# Nanobody variants against acyl-coenzyme A thioesterase THEM4

Target, THEM4: MNTYHPHCLLCGDRNPWGLKLRFAAAEDGEVRAVFKGRRLLEGYDGLLHGGVIASLLDSAMTNCLLQQGIEAVTGELNVRYLHPVSCTAELELRARVATERRPLYVLTSELVTQGRSVARASAKFMMKS

Starting nanobody, numbered sequentially along the chain: EVQLLESGGGEVQPGGSLRLSCAASGFTFRYAWLSWYRQAPGKQREWVSVIYPLGGTKYAESVKGRFTISRDNAKNTLYLQMSSLRAEDTAVYYCAKGSKYIYDLDPEYWGQGTLVTVKP

Co-folded model of the target and the binder:
């Protein structure tokens, strides 16, 4: 099982600039990780960059597929930004498989703080060979 | 408490077939990835095969085309169908449950093992 992304900016252990997210399978079929915000990820003053939010949501879905032993590429990513997020906030990432029609997978993900969804995404992934 | 109990080992002639079973409890079986390992006398434990929650499978090169991993989520049971057995397949076979952490490649829990002997 050597298909992990060791130099990934989001979850790679070997990327010195990496966020080092540690995704785990939950007992309800979701994949989850904790993200702790950093000022270096600021977009507008004090707020987490919208591109970083999208990257976090995509990373959660990618890791949900890795839980299945599947390497896939994002074909379409749709993000809905629900509430402003402090760049230093502690957030929970959640993702799950919504639909499996090989080689197509539809996944959803959510970014949560203090019990409240602050952003969510859906994406279509295409299985690599 | 996670429990994994292998069965189905025994003696078999070269070219023969054997089906191993692993009864599992103490976790939500359908959401776990599950694997078989084996350990021959005097050697390190080696990975044989894995099955993922959605049914994807991967195999060690040495067993591709001869072994088939499968799962029955209704019975919480993992299987390994072994065919075209060879002397080098002689080993203790272990059922294993993967870590909840996706980048942790090592299994978190192990069964006690079942011995498969392929006669020379």
């Amino acid at each position: 099982m050597n298909t992990y992304h060791p130099h990934c900016l989001l979850c790679g252990d070997r990327n010195p600039w990496g966020l080092k997210l540690r995704f785990a399978a939950a007992e309800d079929g979701e994949v989850r990780a904790v993200f702790k915000g950093r000022r270096l990820l600021e977009g507008y003053d004090g707020l987490l960059h919208g591109g970083v939010i999208a990257s976090l949501l995509d990373s959660a879905m990618t890791n949900c597929l890795l839980q299945q032993g599947i390497e896939a590429v994002t074909g379409e990513l749709n993000v809905r930004y629900l509430h402003p997020v402090s760049c230093t906030a502690e957030l929970e990432l959640r993702a799950r498989v919504a639909t499996e029609r090989r080689p197509l997978y539809v996944l959803t993900s959510e970014l949560v703080t203090q019990g409240r969804s602050v952003a969510r995404a859906s994406a279509k992934f295409m299985m690599k060979s | 408490e996670v429990q994994l109990l292998e069965s189905g080992g025994g003696e078999v002639q070269p070219g023969g077939s054997l089906r191993l079973s692993c009864a599992a409890s103490g976790f939500t079986f359908r959401y776990a990835w599950l694997s078989w390992y084996r350990q021959a006398p005097g050697k390190q434990r080696e990975w044989v095969s894995v099955i993922y929650p959605l049914g994807g499978t991967k195999y060690a090169e040495s067993v591709k085309g001869r072994f088939t991993i499968s799962r029955d989520n209704a019975k919480n049971t993992l299987y390994l169908q072994m065919s075209s057995l060879r002397a080098e397949d002689t080993a203790v076979y272990y059922c294993a449950k993967g870590s909840k952490y996706i980048y942790d490649l090592d299994p978190e829990y192990w069964g006690q093992g079942t011995l498969v002997t392929v006669k020379p």

Every structure and outcome here is a computed prediction, with no laboratory measurement behind it.

## V50->M, L54->S and L105->F

Binder residues V50 (CDR2) and L105 (CDR3) rest against target M1. Binder L54 (CDR2) contacts target Q68 and V97, and its backbone hydrogen bonds to Q68. Against the target, the variant is predicted to perform on a par with the parent sequence, which is retained.

Binder M50 has no consistent contact, and F105 only grazes target T3. S54 contacts target Q68 and I70 and hydrogen bonds with Q68 and R102, which may offset the lost nonpolar packing.

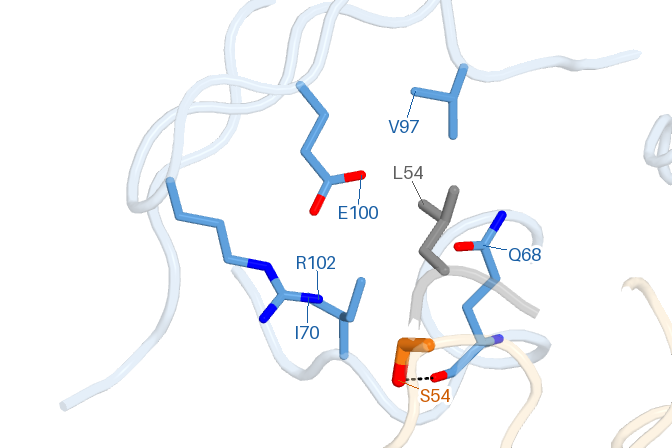
L54->S near target Q68, I70, V97, E100 and R102, with the old side chain gray, the new one orange and target residues blue. Here and below, any dashes link polar atoms that lie close in one sampled model; the description keeps to bonds found in a majority of the models.

## L54->Y and Y103->V

Binder L54 lies against target Q68 and V97, while Y103 (CDR3) contacts target C11 and hydrogen bonds to N63. Following these mutations, the complex is predicted to be less stable, and both are dropped.

The variant cannot be placed reliably on the target. Extra bulk at position 54 or the loss of the tyrosine at 103 could be responsible.

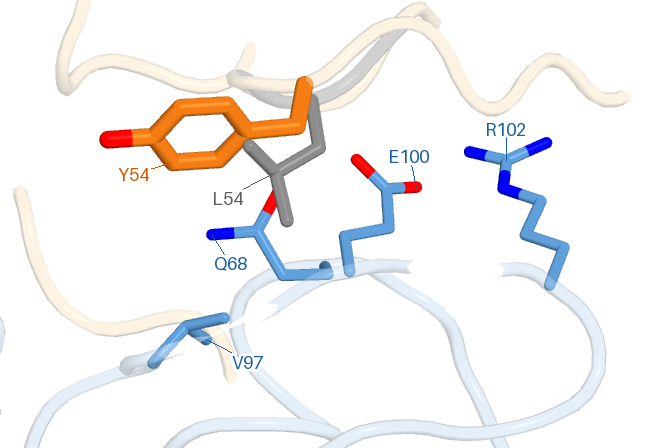
L54->Y, laid onto the parent's pose, near target Q68, V97, E100 and R102.

## Y52->F, Y103->D and L105->S

Binder Y52 (CDR2) touches target M1, Q68 and G69, Y103 touches target C11 and N63, and L105 touches target M1. Predicted target engagement improves, and this variant becomes the parent sequence.

F52 keeps its contacts with target Q68 and G69, and S105 still meets target M1. D103 now contacts target N2 and forms a salt bridge with target R22. This charge pairing plausibly helps, although the variant does not separate the three mutations.

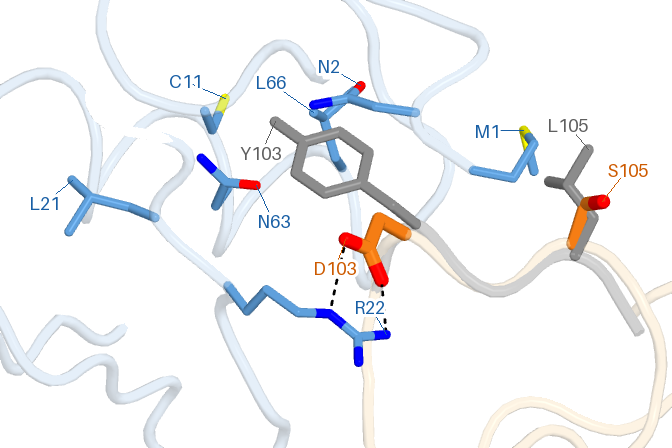
Y103->D and L105->S among target residues including M1, N2, C11, R22 and N63.

## D103->Y

This mutation restores tyrosine in place of the binder aspartate that contacts target N2 and pairs with R22. The variant is predicted to bind less tightly than the parent sequence, so D103 stays.

Y103 contacts target N2, C11 and F23 and regains the hydrogen bond to N63, a residue that binder I102 now also touches. Because only position 103 changes, the result suggests that a negative charge beside target R22 is worth more than this aromatic packing.

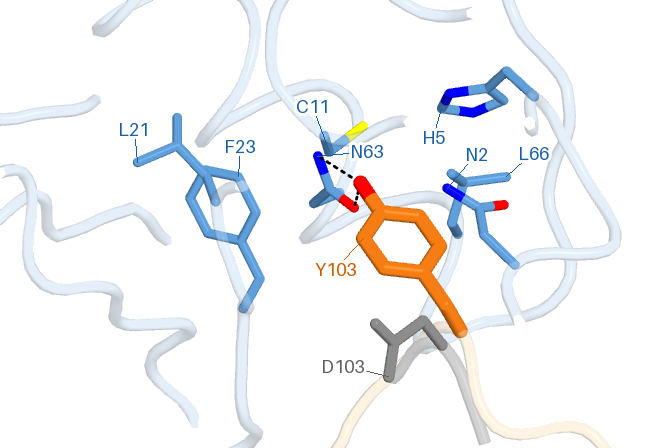
D103->Y among target residues including N2, C11, F23 and N63.

## T28->K and G56->N

Binder T28 (CDR1) hydrogen bonds to target E27, and G56 (CDR2) only brushes target R102. In predicted binding, the advantage goes to the variant, and both mutations are carried forward.

K28 lies against target E27, while N56 hydrogen bonds to target R102 and the Q68 backbone. Lysine may suit the acidic loop around E27, and asparagine supplies a polar side chain where glycine has none. Either could account for the gain.

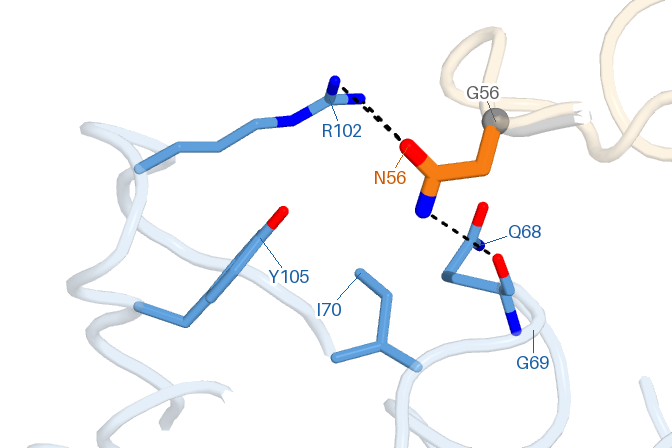
G56->N near target Q68, G69, I70, R102 and Y105.

## W33->T

Binder W33 (CDR1) makes only marginal contact with target Q67. The binder with W33->T is a stronger predicted hit and becomes the parent sequence.

T33 is equally peripheral, while binder D103 gains contact with target N2 and loses it with Y4. The contacts do not explain the improvement well. A smaller side chain may let the neighboring loops settle more favorably.

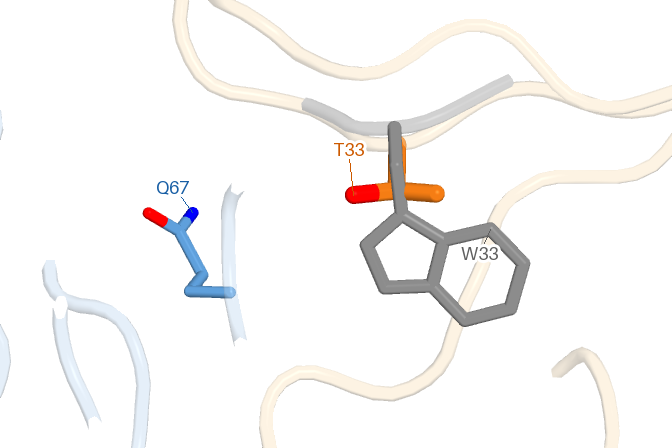
W33->T beside target Q67.

## T33->V and N56->R

Binder T33 grazes target Q67, and N56 in this parent hydrogen bonds to the backbone of target Q68 and G69. The doubly mutated form is predicted to perform about as well as the parent sequence and is not adopted.

V33 remains marginal, and R56 contacts target G69 and bonds to its backbone. Binder K28 loses its backbone hydrogen bond to target E27, while I102 gains contact with target N63. Arginine appears able to take over part of the asparagine's role.

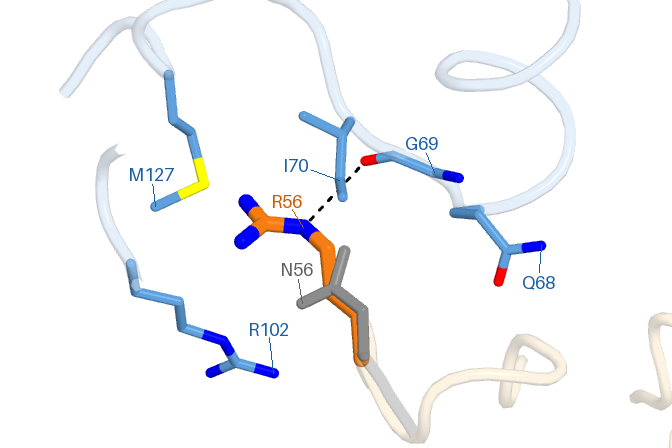
N56->R near target Q68, G69, I70, R102 and M127.

## K28->Y and F52->Q

Binder K28 contacts target E27 and bonds to it through the backbone, and F52 covers target Q68 and G69. After these mutations, the modelled complex is far less stable, so the parent sequence stands.

No dependable pose emerges. The variant gives up both a positive charge near an acidic loop and an aromatic packing surface, and their costs cannot be separated.

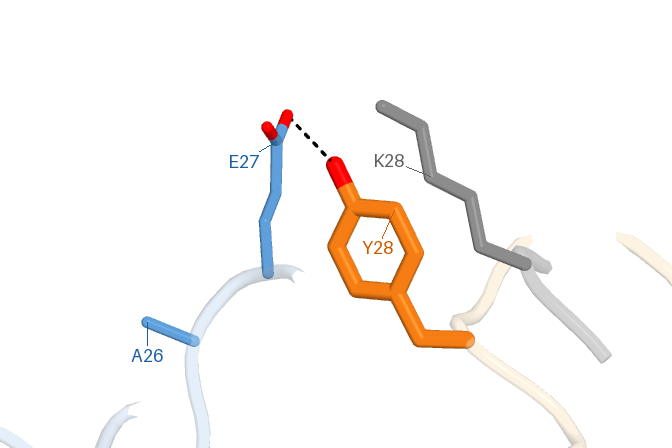
K28->Y beside target A26 and E27.

## Y31->L

Binder Y31 (CDR1) lies across the target loop formed by E27, D28 and G29. The mutation greatly reduces predicted target engagement and is discarded.

L31 reaches only target A26. Binder K28 loses target E27 and binder P53 loses target Q68. New interactions, including a salt bridge from binder R30 to target E27 and hydrogen bonds to target T3, do not compensate. The flat tyrosine ring probably spans this loop in a way that the shorter, branched leucine cannot.

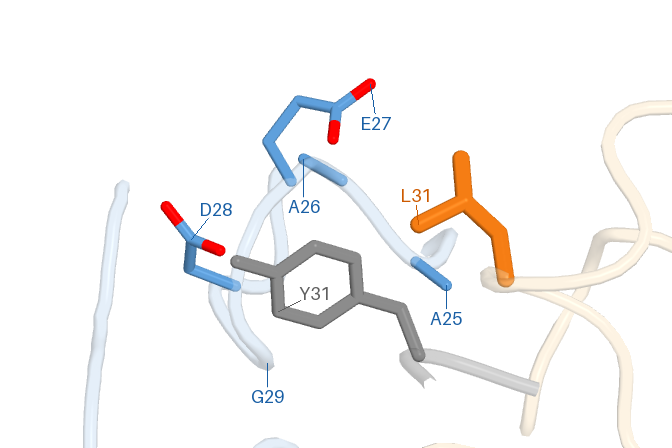
Y31->L near target A25, A26, E27, D28 and G29.

## L54->K and Y101->A

Binder L54 contacts target Q68 and V97, and Y101 (CDR3) rests on target R22 and A24. The variant is expected to bind much less tightly than the parent sequence, which is kept.

Its position on the target is uncertain. Alanine removes the ring that covers target R22 and A24, and lysine puts a charge near nonpolar V97, so either mutation could be costly.

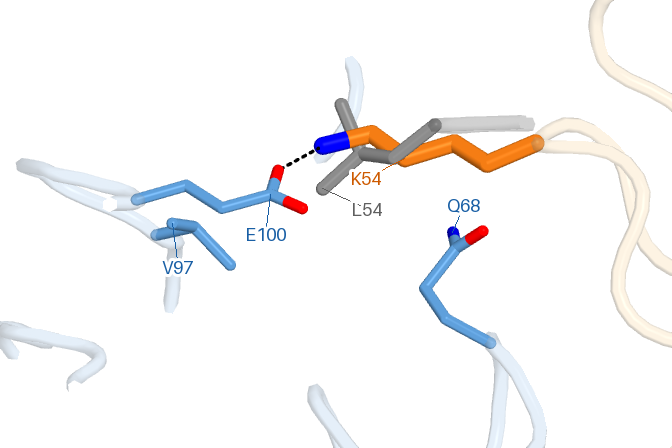
L54->K near target Q68, V97 and E100.

## T33->S

Binder T33 sits at the edge of the interface, just reaching target Q67. Predicted binding for T33->S versus the parent sequence is a tie, and threonine stays.

S33 makes the same faint contact. Binder D104 gains a salt bridge with target R22 as D103 loses its packing there. The similar results for threonine, valine and serine suggest that small size matters more than polarity at this position.

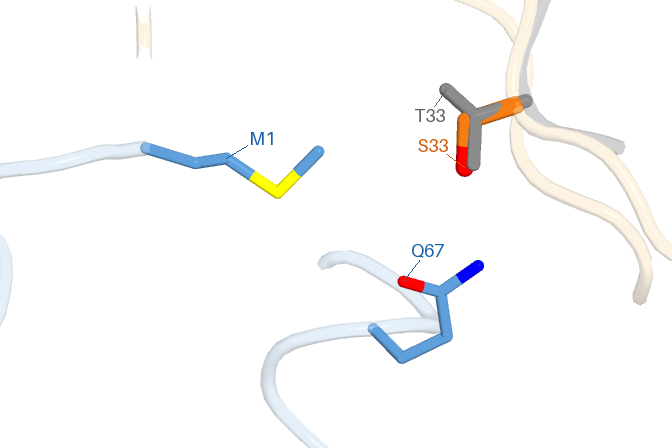
T33->S near target M1 and Q67.

## L54->T, N56->Y and K100->V

Binder L54 touches target Q68 and V97, and N56 bonds to the backbone of target Q68 and G69. Binder K100 (CDR3) contacts target A24 and pairs backbone to backbone with A25. With these mutations, the binder is a far weaker predicted hit, and none is kept.

The pose is too uncertain to assign contacts. Tyrosine may fit poorly where asparagine bonds to the target, or valine may disturb the CDR3 backbone pairing, but no mutation is isolated.

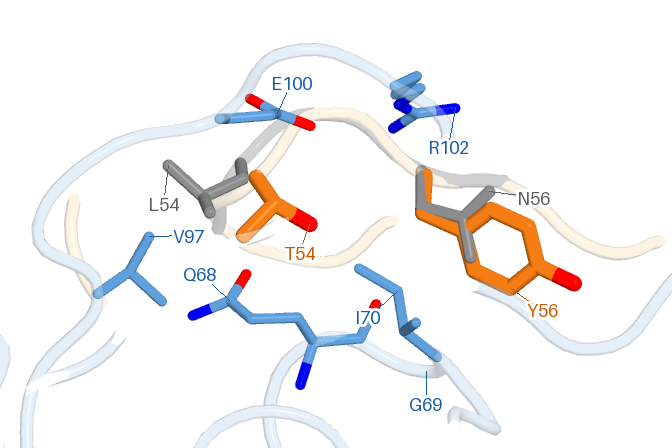
L54->T and N56->Y, laid onto the parent's pose, near target Q68, G69, I70, V97, E100 and R102.

## F52->K and L54->V

Binder F52 and L54 both contact target Q68, and they reach target G69 and V97, respectively. This form is predicted to perform far worse against the target, leaving the parent sequence unchanged.

No reliable placement is found. As in the variant containing F52->Q, a polar side chain replaces the ring, which hints that position 52 needs aromatic packing. Both variants carry a second mutation, however.

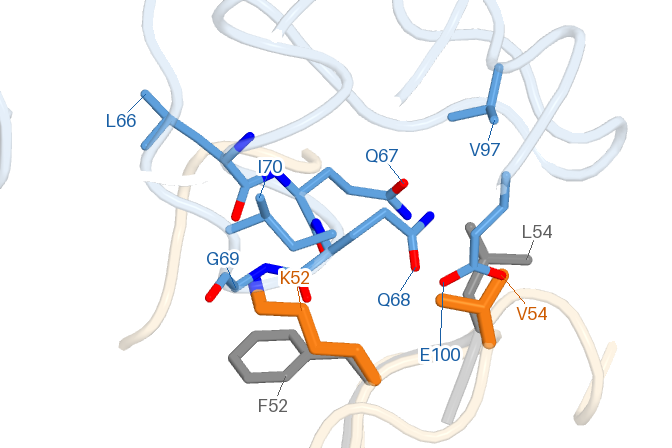
F52->K and L54->V, laid onto the parent's pose, among target residues including Q67, Q68, G69 and V97.

## I102->V

Binder I102 (CDR3) nestles among target F23, A25, L66 and Q67 and pairs with the F23 backbone. Following I102->V, the complex is predicted to be about equally stable, and isoleucine is retained.

V102 preserves the backbone bond and most of the packing, exchanging target A25 for N63. Binder T33 also gains a hydrogen bond to target Q67. The site apparently accepts either branched nonpolar side chain.

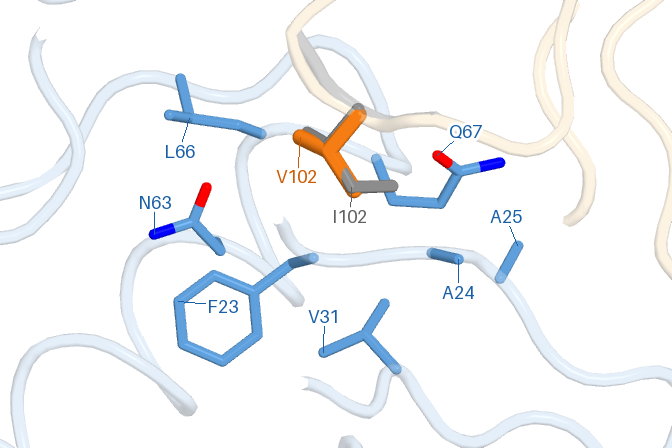
I102->V among target residues including F23, A25, N63, L66 and Q67.

## Y101->V and S105->E

Binder Y101 covers target R22 and A24, while S105 lightly touches target T3. Computed target engagement falls sharply relative to the parent sequence, and the variant is set aside.

The binder shifts on the target. V101 only grazes target T3, E105 has no lasting contact, and binder K28, K100 and I102 lose their backbone hydrogen bonds to the target. Together with the variant containing Y101->A, this suggests that the ring helps hold CDR3 in place, although the added charge may also contribute.

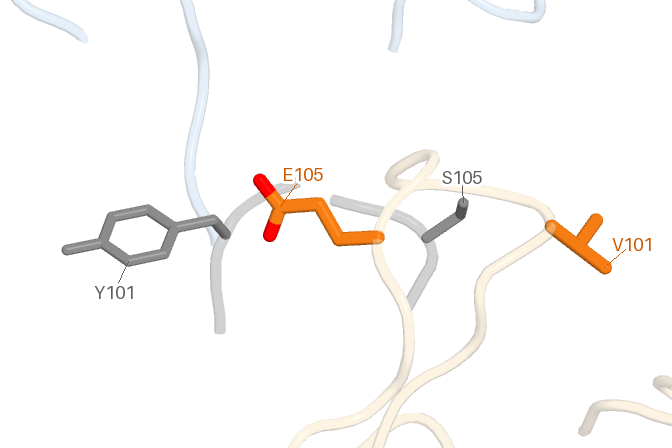
Y101->V and S105->E, with the parent binder laid onto the variant's pose.

## Final sequence and interface preferences

The best design carries T28->K, W33->T, Y52->F, G56->N, Y103->D and L105->S. It ranks far above the starting nanobody in predicted binding, and its interface is modelled with confidence.

Final sequence: EVQLLESGGGEVQPGGSLRLSCAASGFKFRYATLSWYRQAPGKQREWVSVIFPLGNTKYAESVKGRFTISRDNAKNTLYLQMSSLRAEDTAVYYCAKGSKYIDDSDPEYWGQGTLVTVKP

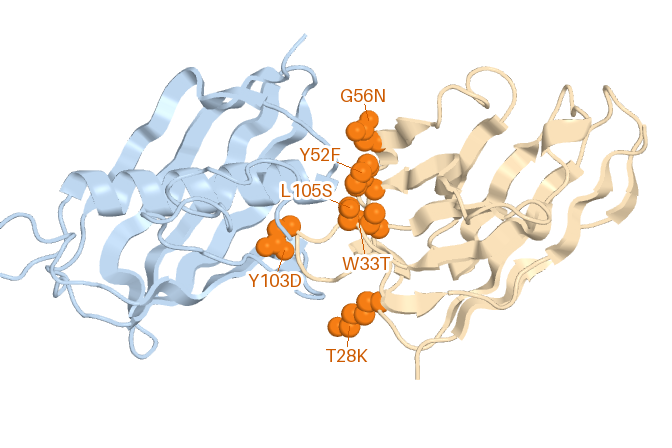
The whole final complex, with the target pale blue, the binder pale orange and side chains that differ from the start as orange spheres.

In CDR1, the predictions favor tyrosine at binder position 31, lying across target E27 to G29, and a small residue at 33. In CDR3, they favor aspartate at 103 to pair with target R22, and accept isoleucine or valine at 102 against target F23, L66 and Q67. Single mutations support each of these preferences.

Combined mutations point more tentatively to lysine at binder position 28 beside target E27, aromatic rings at 52 and 101, and asparagine or arginine at 56 to bond with the target backbone around G69. Binder P53, L54 and K58 complete that patch. Leucine is the safest choice at 54, although serine is tolerated in one combination.

The predictions argue against leucine at binder position 31, tryptophan at 33 and tyrosine at 103. Less directly, they disfavor removing the rings at 52 and 101 or disturbing the backbone pairing of binder positions 100 and 102 with target A25 and F23.